Q: The target is a DUF6092 family protein from Dysosmobacter: MSMEETFKQLLSFQIASALECAGEPNSYGAVRLLESAQKLIAFGMQWRISSDARLLKIAEQIENERGTALTDRERFYHSVEEISLLMVDII

The starting nanobody, numbered sequentially along its chain, is: QVQLQESGGGLVQAGGSLRLSCAASGRTSVLKTMGWFRQAPGKEREFVAAISLNSGSTKYVDSVKGRFTISRDNSKNTVYLEMNSLKPEDTAVYYCGARLSSRVGYTGTFFYRYWGQGTQVTVSS

The predicted pose of the binder on its target:
Amino acid sequence: MSMEETFKQLLSFQIASALECAGEPNSYGAVRLLESAQKLIAFGMQWRISSDARLLKIAEQIENERGTALTDRERFYHSVEEISLLMVDII
Amino acid sequence: QVQLQESGGGLVQAGGSLRLSCAASGRTSVLKTMGWFRQAPGKEREFVAAISLNSGSTKYVDSVKGRFTISRDNSKNTVYLEMNSLKPEDTAVYYCGARLSSRVGYTGTFFYRYWGQGTQVTVSS
């Protein structure tokens, strides 16, 4: 398994874990996992582990929607679903 | 693009049994949980049962516990609701729902991304 493949599998695990937590009354765990995923994307692109442009779209959606966890629980949950679907397409 | 198709509804006398089926097609690999909801006239759609497609873990609403059984056949991308000891209060349109996460305890309708058209179950006294 390549370094890029391993990186994408780790990212996929973090995003899937965020979705599993996103329905909890306390969204803190899901938000932290999305932040971790965003940092992992930045790491992978900065060090050229991956050049997959679809990762930029995932990072953008995380940035746009992570703040909704405190203000709109249903919108936050649906945004995590969308992010998860984007990730499935990459792996 | 996931499609859900319910079948097996109908008219049955109180105390009787029915078996509902929900077949998933399209991009089914994204689905992790499938479940059943029901809606009686003038009421909101309410959770009935759900099953994790991976683990087989189940959740039921208290009013059907012991009478209804949800099961899955992953080779056919299908879930079933076996309904026994039916009561007039079970009369409703039954909807199949599916979602992208595995926790069966998330029972609100907004957790379910995909829905079927529904199948009518009528229980006469």

A: All structures and binding effects discussed here are computed predictions, not measurements.

Q: The first round changes the binder's arginine 27 to asparagine and arginine 103 to leucine. What is the predicted impact on binding strength?

A: It falls sharply, so the starting design remains the template, the best design so far. Arg27 in CDR1 forms a salt bridge with the target's Asp89. Arg103 in CDR3 forms another with Glu24 and hydrogen-bonds to the Glu20 backbone. Losing both positive charges plausibly hurts against this acidic surface, but the variant has no reliable modelled placement, and neither substitution can be singled out.

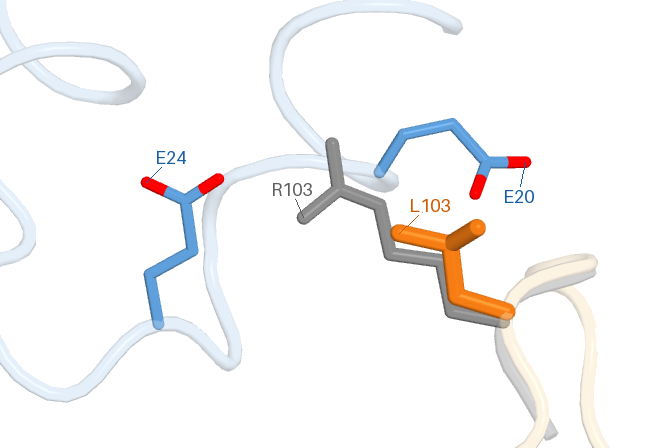
Arginine 103 to leucine beside the target's Glu20 and Glu24, with the old side chain gray, the new one orange and target residues blue. These views use one predicted model apiece and draw its polar contacts as dashes; only those that persist from model to model count as bonds in the text.

Q: Does arginine 113 to glycine strengthen the binder's hold on the target?

A: No, predicted binding gets much weaker, and the template stays. Arg113 in CDR3 lies against the target's Glu81 and Leu85 and forms salt bridges with Glu81 and Glu82. Glycine keeps none of this, and the binder's Leu100 also loses Glu81. New contacts from the binder's Tyr106 apparently cannot replace a long, charged side chain here.

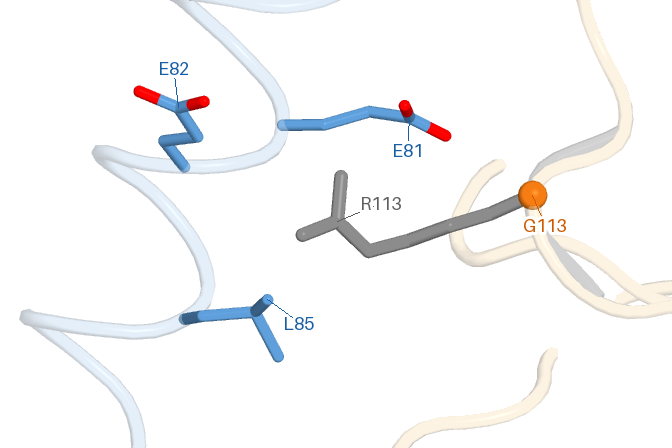
Arginine 113 to glycine, with the target's Glu81, Glu82 and Leu85.

Q: Does leucine 100 to valine improve recognition of the target?

A: No, predicted recognition is about the same, and the template keeps leucine. Both side chains rest against the target's Glu81 and Leu85, so a shorter hydrophobic residue seems sufficient at this CDR3 position.

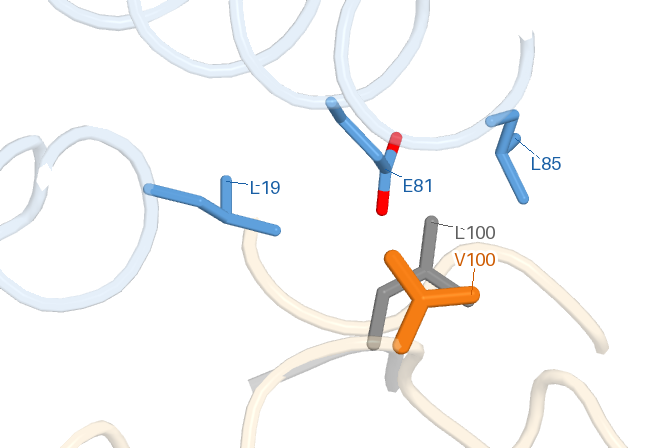
Leucine 100 to valine, with the target's Leu19, Glu81 and Leu85.

Q: True or false: the serine 101 to threonine variant binds less tightly than the template.

A: False; it is predicted to bind more tightly and becomes the template. Ser101 in CDR3 touches the target's Leu19 and hydrogen-bonds to Tyr77. Threonine keeps both interactions and adds close contact with Glu20 and Tyr77. Its extra methyl group probably fills the space better, although the binder's Leu100 loses touch with Glu81.

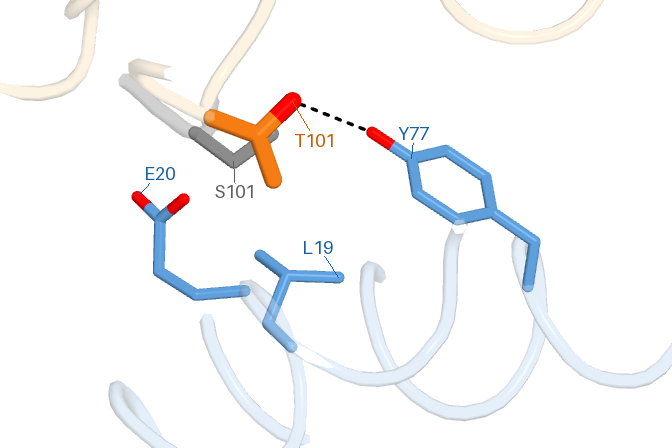
Serine 101 to threonine, with the target's Leu19, Glu20 and Tyr77.

Q: Before I order serine 102 to arginine with arginine 113 to histidine, does the pair hurt binding?

A: Yes, predicted binding suffers badly, and neither is kept. In CDR3, Arg102 replaces serine's side-chain hydrogen bond to the target's Glu20 with a salt bridge and retains the backbone bond. His113 touches and hydrogen-bonds to Glu81, but gives up both salt bridges and the Leu85 contact. The glycine result makes position 113 a likely cause, though Arg102 may contribute.

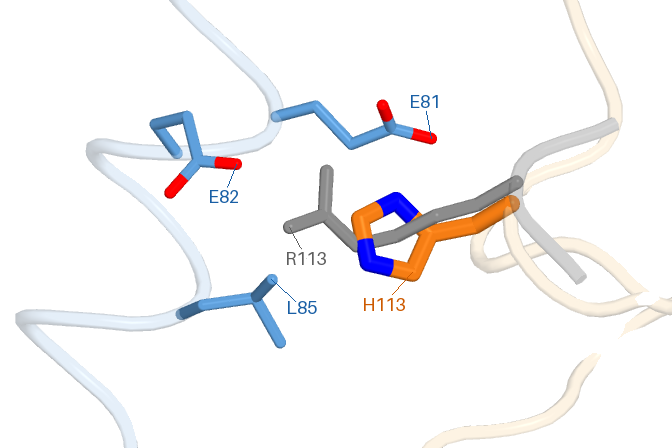
Arginine 113 to histidine, with the target's Glu81, Glu82 and Leu85.

Q: Is the variant with arginine 27 to phenylalanine and phenylalanine 110 to tryptophan worse at binding than the template?

A: No, it is predicted to be equivalent, and the template stands. Phe27 trades the salt bridge with the target's Asp89 for contact with Val88, while the binder's Val30 loses Leu85. In CDR3, Trp110 keeps phenylalanine's contacts with the target's Glu74 and Tyr77 and its backbone hydrogen bond to His78, and also reaches Arg73. Both substitutions may be neutral, or they may cancel.

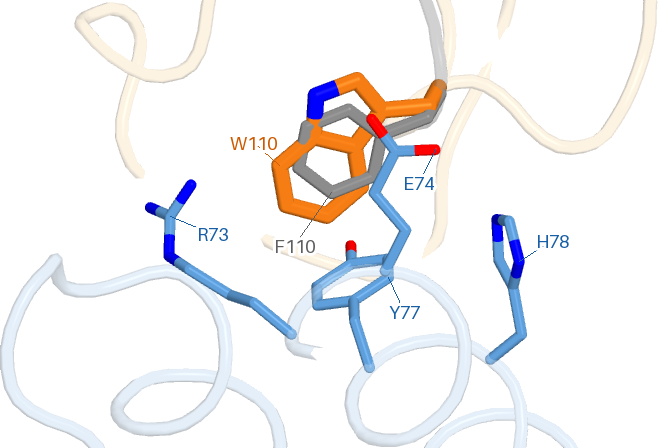
Phenylalanine 110 to tryptophan, with the target's Arg73, Glu74, Tyr77 and His78.

Q: What impact do phenylalanine 110 to histidine and phenylalanine 111 to aspartate have together?

A: Predicted binding strength drops steeply, so both are discarded. His110 only grazes the target's Glu74 and His78. Phe111 lies against Gly23 and Tyr77, whereas aspartate makes no lasting contact. The binder's Thr101 and Tyr106 also lose hydrogen bonds to Tyr77 and Glu20, respectively, though Tyr106 gains one to Gly23. The pair probably strips hydrophobic cover from Tyr77 while bringing negative charge to an acidic surface.

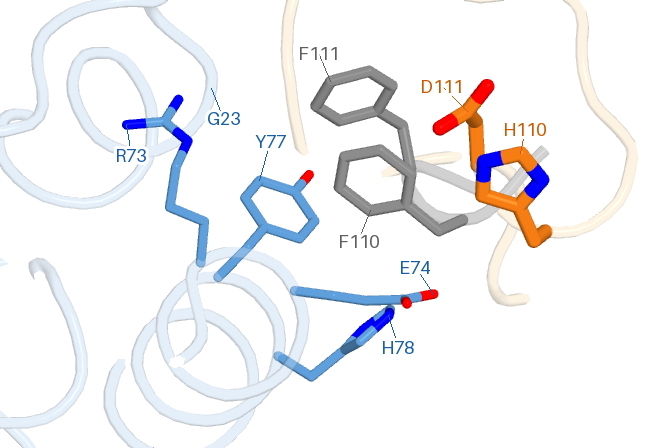
Phenylalanine 110 to histidine and phenylalanine 111 to aspartate, with the target's Gly23, Glu74, Tyr77 and His78.

Q: Does phenylalanine 110 to serine, on its own, strengthen binding?

A: No, predicted binding gets weaker, and the template is unchanged. Serine still touches the target's Glu74 and keeps the backbone bond to His78, but no longer reaches Tyr77. That lost aromatic contact is the likely cost.

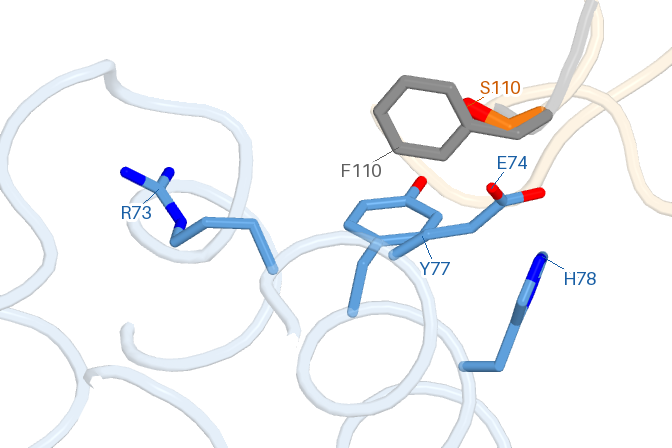
Phenylalanine 110 to serine, with the target's Arg73, Glu74, Tyr77 and His78.

Q: Does asparagine 54 to serine improve recognition?

A: No, recognition is essentially unaffected in the prediction, and asparagine stays. Neither residue at this CDR2 position makes a persistent contact with the target.

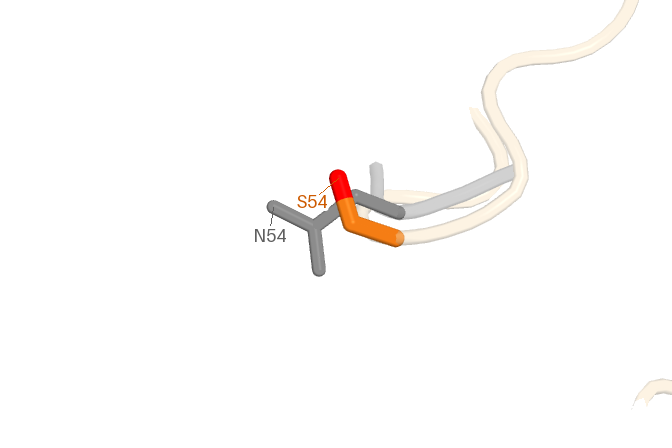
Asparagine 54 to serine, with no target residue close enough to be drawn.

Q: True or false: threonine 28 to isoleucine with phenylalanine 110 to serine binds less tightly than the template.

A: True, it is predicted to bind less tightly and is set aside. Position 28 in CDR1 has no stable target contact with either residue. Ser110 retains only the target's Glu74, losing Tyr77 and the bond to His78. Since serine alone is also unfavorable, it probably explains the decline.

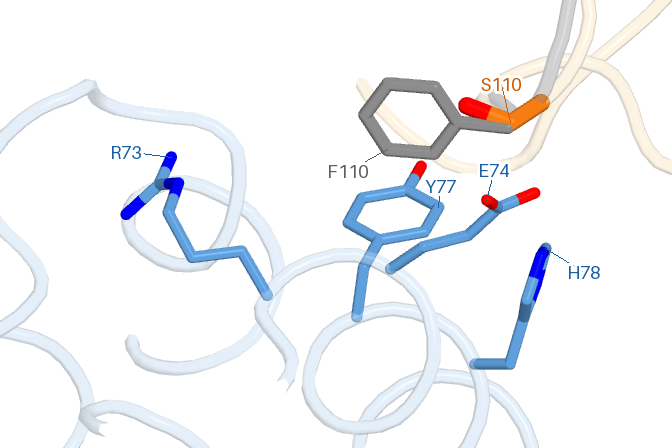
Phenylalanine 110 to serine, with the target's Arg73, Glu74, Tyr77 and His78.

Q: If I order arginine 27 to lysine with tyrosine 106 to histidine, will binding suffer?

A: No, the pair is predicted to be roughly neutral, and the template holds. Lysine preserves the salt bridge to the target's Asp89. In CDR3, Tyr106 rests on the target's loop at Gly23 and hydrogen-bonds to the Glu20 and Glu24 backbones. Histidine keeps Gly23 and a bond to Glu24, so another polar ring appears workable. The binder's Val30 loses Leu85 and Phe110 loses its bond to His78, with little net effect.

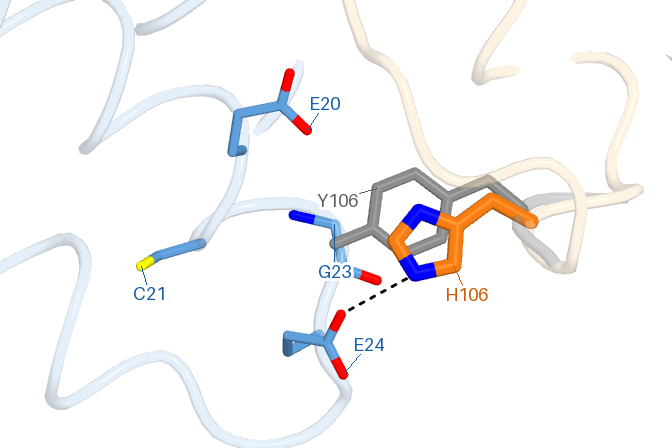
Tyrosine 106 to histidine, with the target's Glu20, Gly23 and Glu24.

Q: Is the variant with threonine 101 to valine and phenylalanine 111 to histidine worse than the template?

A: Yes, its predicted binding is worse, and it is dropped. Valine keeps threonine's contacts with the target's Leu19, Glu20 and Tyr77, but has no hydroxyl to bond with Tyr77. His111 still touches Tyr77 and adds hydrogen bonds to it and to Gly23, but loses the snug fit against Gly23. Either the missing hydroxyl or the more polar ring could be responsible.

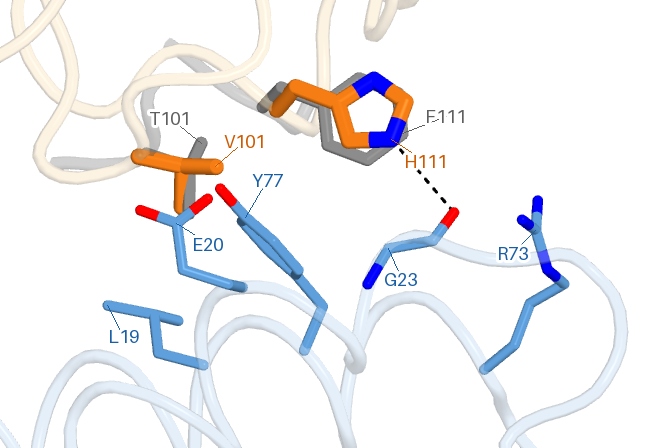
Threonine 101 to valine and phenylalanine 111 to histidine, with the target's Leu19, Glu20, Gly23 and Tyr77.

Q: Identify the impact of threonine 101 to glutamate with serine 102 to arginine.

A: Predicted binding strength decreases, so the template remains. Glu101 touches the target's Leu19 and Glu20 but loses Tyr77, and its charge sits close to Glu20, suggesting repulsion. Arg102 forms a salt bridge with Glu20 in place of serine's hydrogen bonds. The binder's Arg99, Leu100 and Arg103 gain contacts, while Tyr106 loses its bond to Glu20. The substitutions' separate effects are unknown.

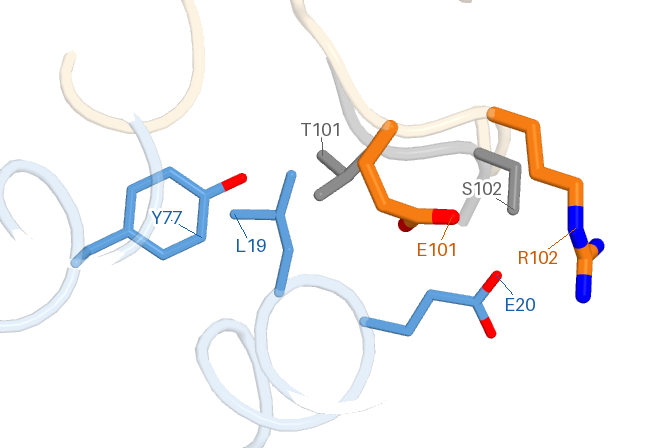
Threonine 101 to glutamate and serine 102 to arginine, with the target's Leu19, Glu20 and Tyr77.

Q: Does serine 29 to asparagine strengthen the hold on the target?

A: No, predicted binding stays roughly where it is, and serine is retained. Neither side chain at this CDR1 position engages the target consistently.

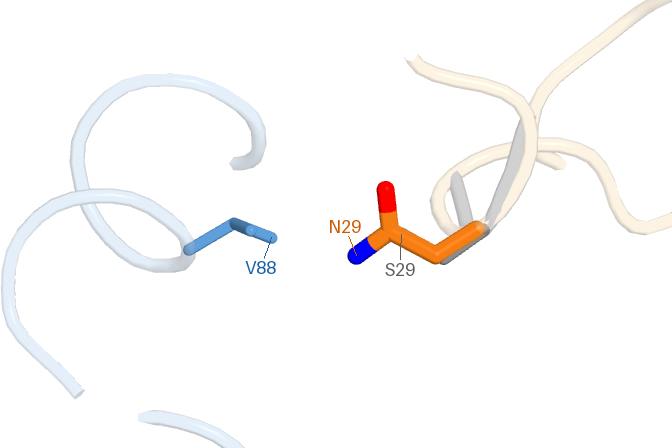
Serine 29 to asparagine, with the target's Val88.

Q: Does arginine 99 to glycine with phenylalanine 110 to serine improve recognition?

A: Yes, predicted recognition improves, and this becomes the template. Arg99 in CDR3 hydrogen-bonds to the target's Tyr77 in the starting design, but has no lasting contact in the Thr101 template, and glycine has none either. Ser110 keeps only Glu74, and the binder's Thr101 loses its bond to Tyr77. However, the binder's Arg103 gains a hydrogen bond to the Glu20 backbone, while Tyr106 gains contact with Glu20 and a bond to the Gly23 backbone.

Because Ser110 alone is unfavorable on the same template, the gain points to Gly99, at least alongside serine. Glycine may let CDR3 settle more closely against the target's loop.

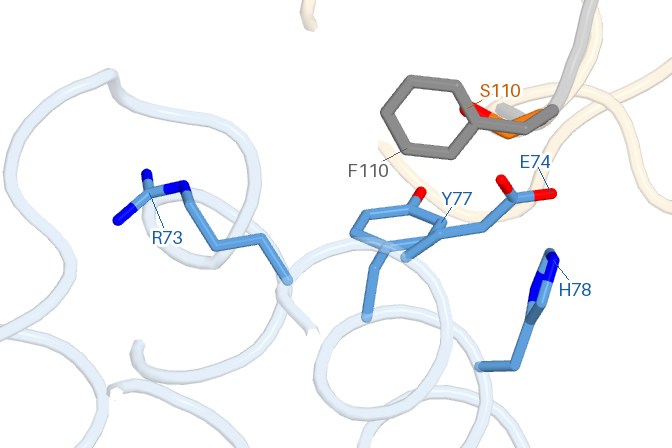
Phenylalanine 110 to serine, with the target's Arg73, Glu74, Tyr77 and His78.

Q: True or false: the tyrosine 106 to proline variant binds less tightly than the template.

A: True, it is predicted to bind far less tightly, and tyrosine stays. Tyr106 now lies against the target's Glu20, Gly23 and Glu24 and hydrogen-bonds to the backbone of each. Proline merely brushes Gly23; it cannot donate hydrogen bonds and may distort CDR3. A new contact between the binder's Leu100 and the target's Leu19 does not compensate.

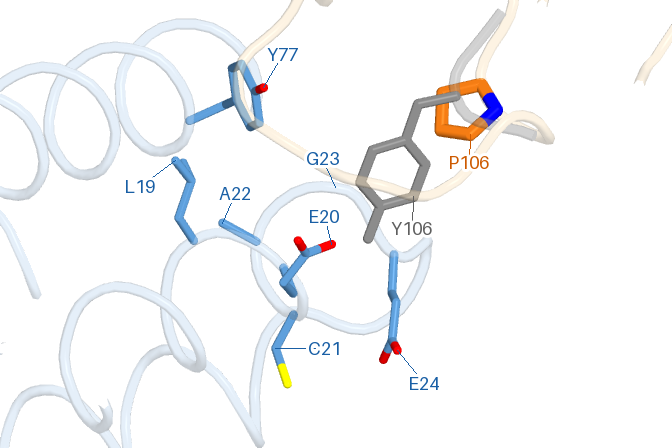
Tyrosine 106 to proline, with the target's Glu20, Gly23 and Glu24.

Q: Which design is best overall?

A: The one carrying arginine 99 to glycine, serine 101 to threonine and phenylalanine 110 to serine. It is predicted to bind far better than the start, with a confidently modelled interface.

Its sequence is: QVQLQESGGGLVQAGGSLRLSCAASGRTSVLKTMGWFRQAPGKEREFVAAISLNSGSTKYVDSVKGRFTISRDNSKNTVYLEMNSLKPEDTAVYYCGAGLTSRVGYTGTSFYRYWGQGTQVTVSS

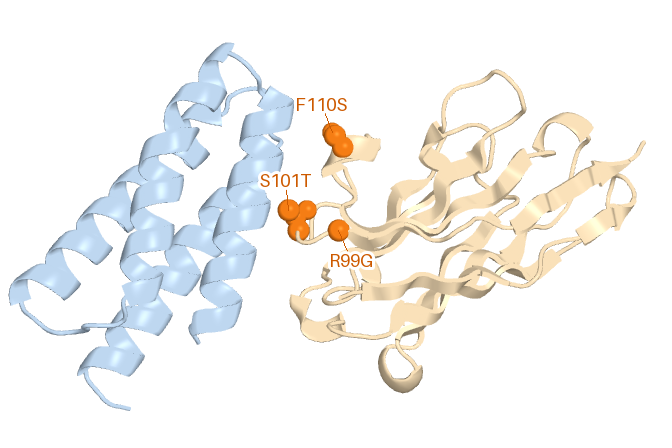
The final complex, with the target pale blue, the binder pale orange and the side chains that differ from the start as orange spheres.

Q: What does this target want from a binder?

A: The predictions favor positive charge facing its acidic residues, most clearly the binder's Arg113 against Glu81 and Glu82. Arg103 pairs with the target's Glu24, Lys32 with Glu20 and Arg27 with Asp89, though position 27 appears more forgiving.

They also favor a hydrogen-bonding ring at binder position 106 for the target's Gly23 and Glu24, threonine at 101 among Leu19, Glu20 and Tyr77, and serine at 102 bonding to Glu20. Hydrophobic side chains suit binder position 100 against Leu85, and 111 against Gly23 and Tyr77. Position 110 prefers phenylalanine to serine while Arg99 is present, but serine is accommodated alongside Gly99.

The predictions argue against shortening Arg113 or placing proline at 106. Less certainly, since these come from paired substitutions, they disfavor acidic residues at 101 or 111, arginine at 102, and removing the charges at 27 and 103 together.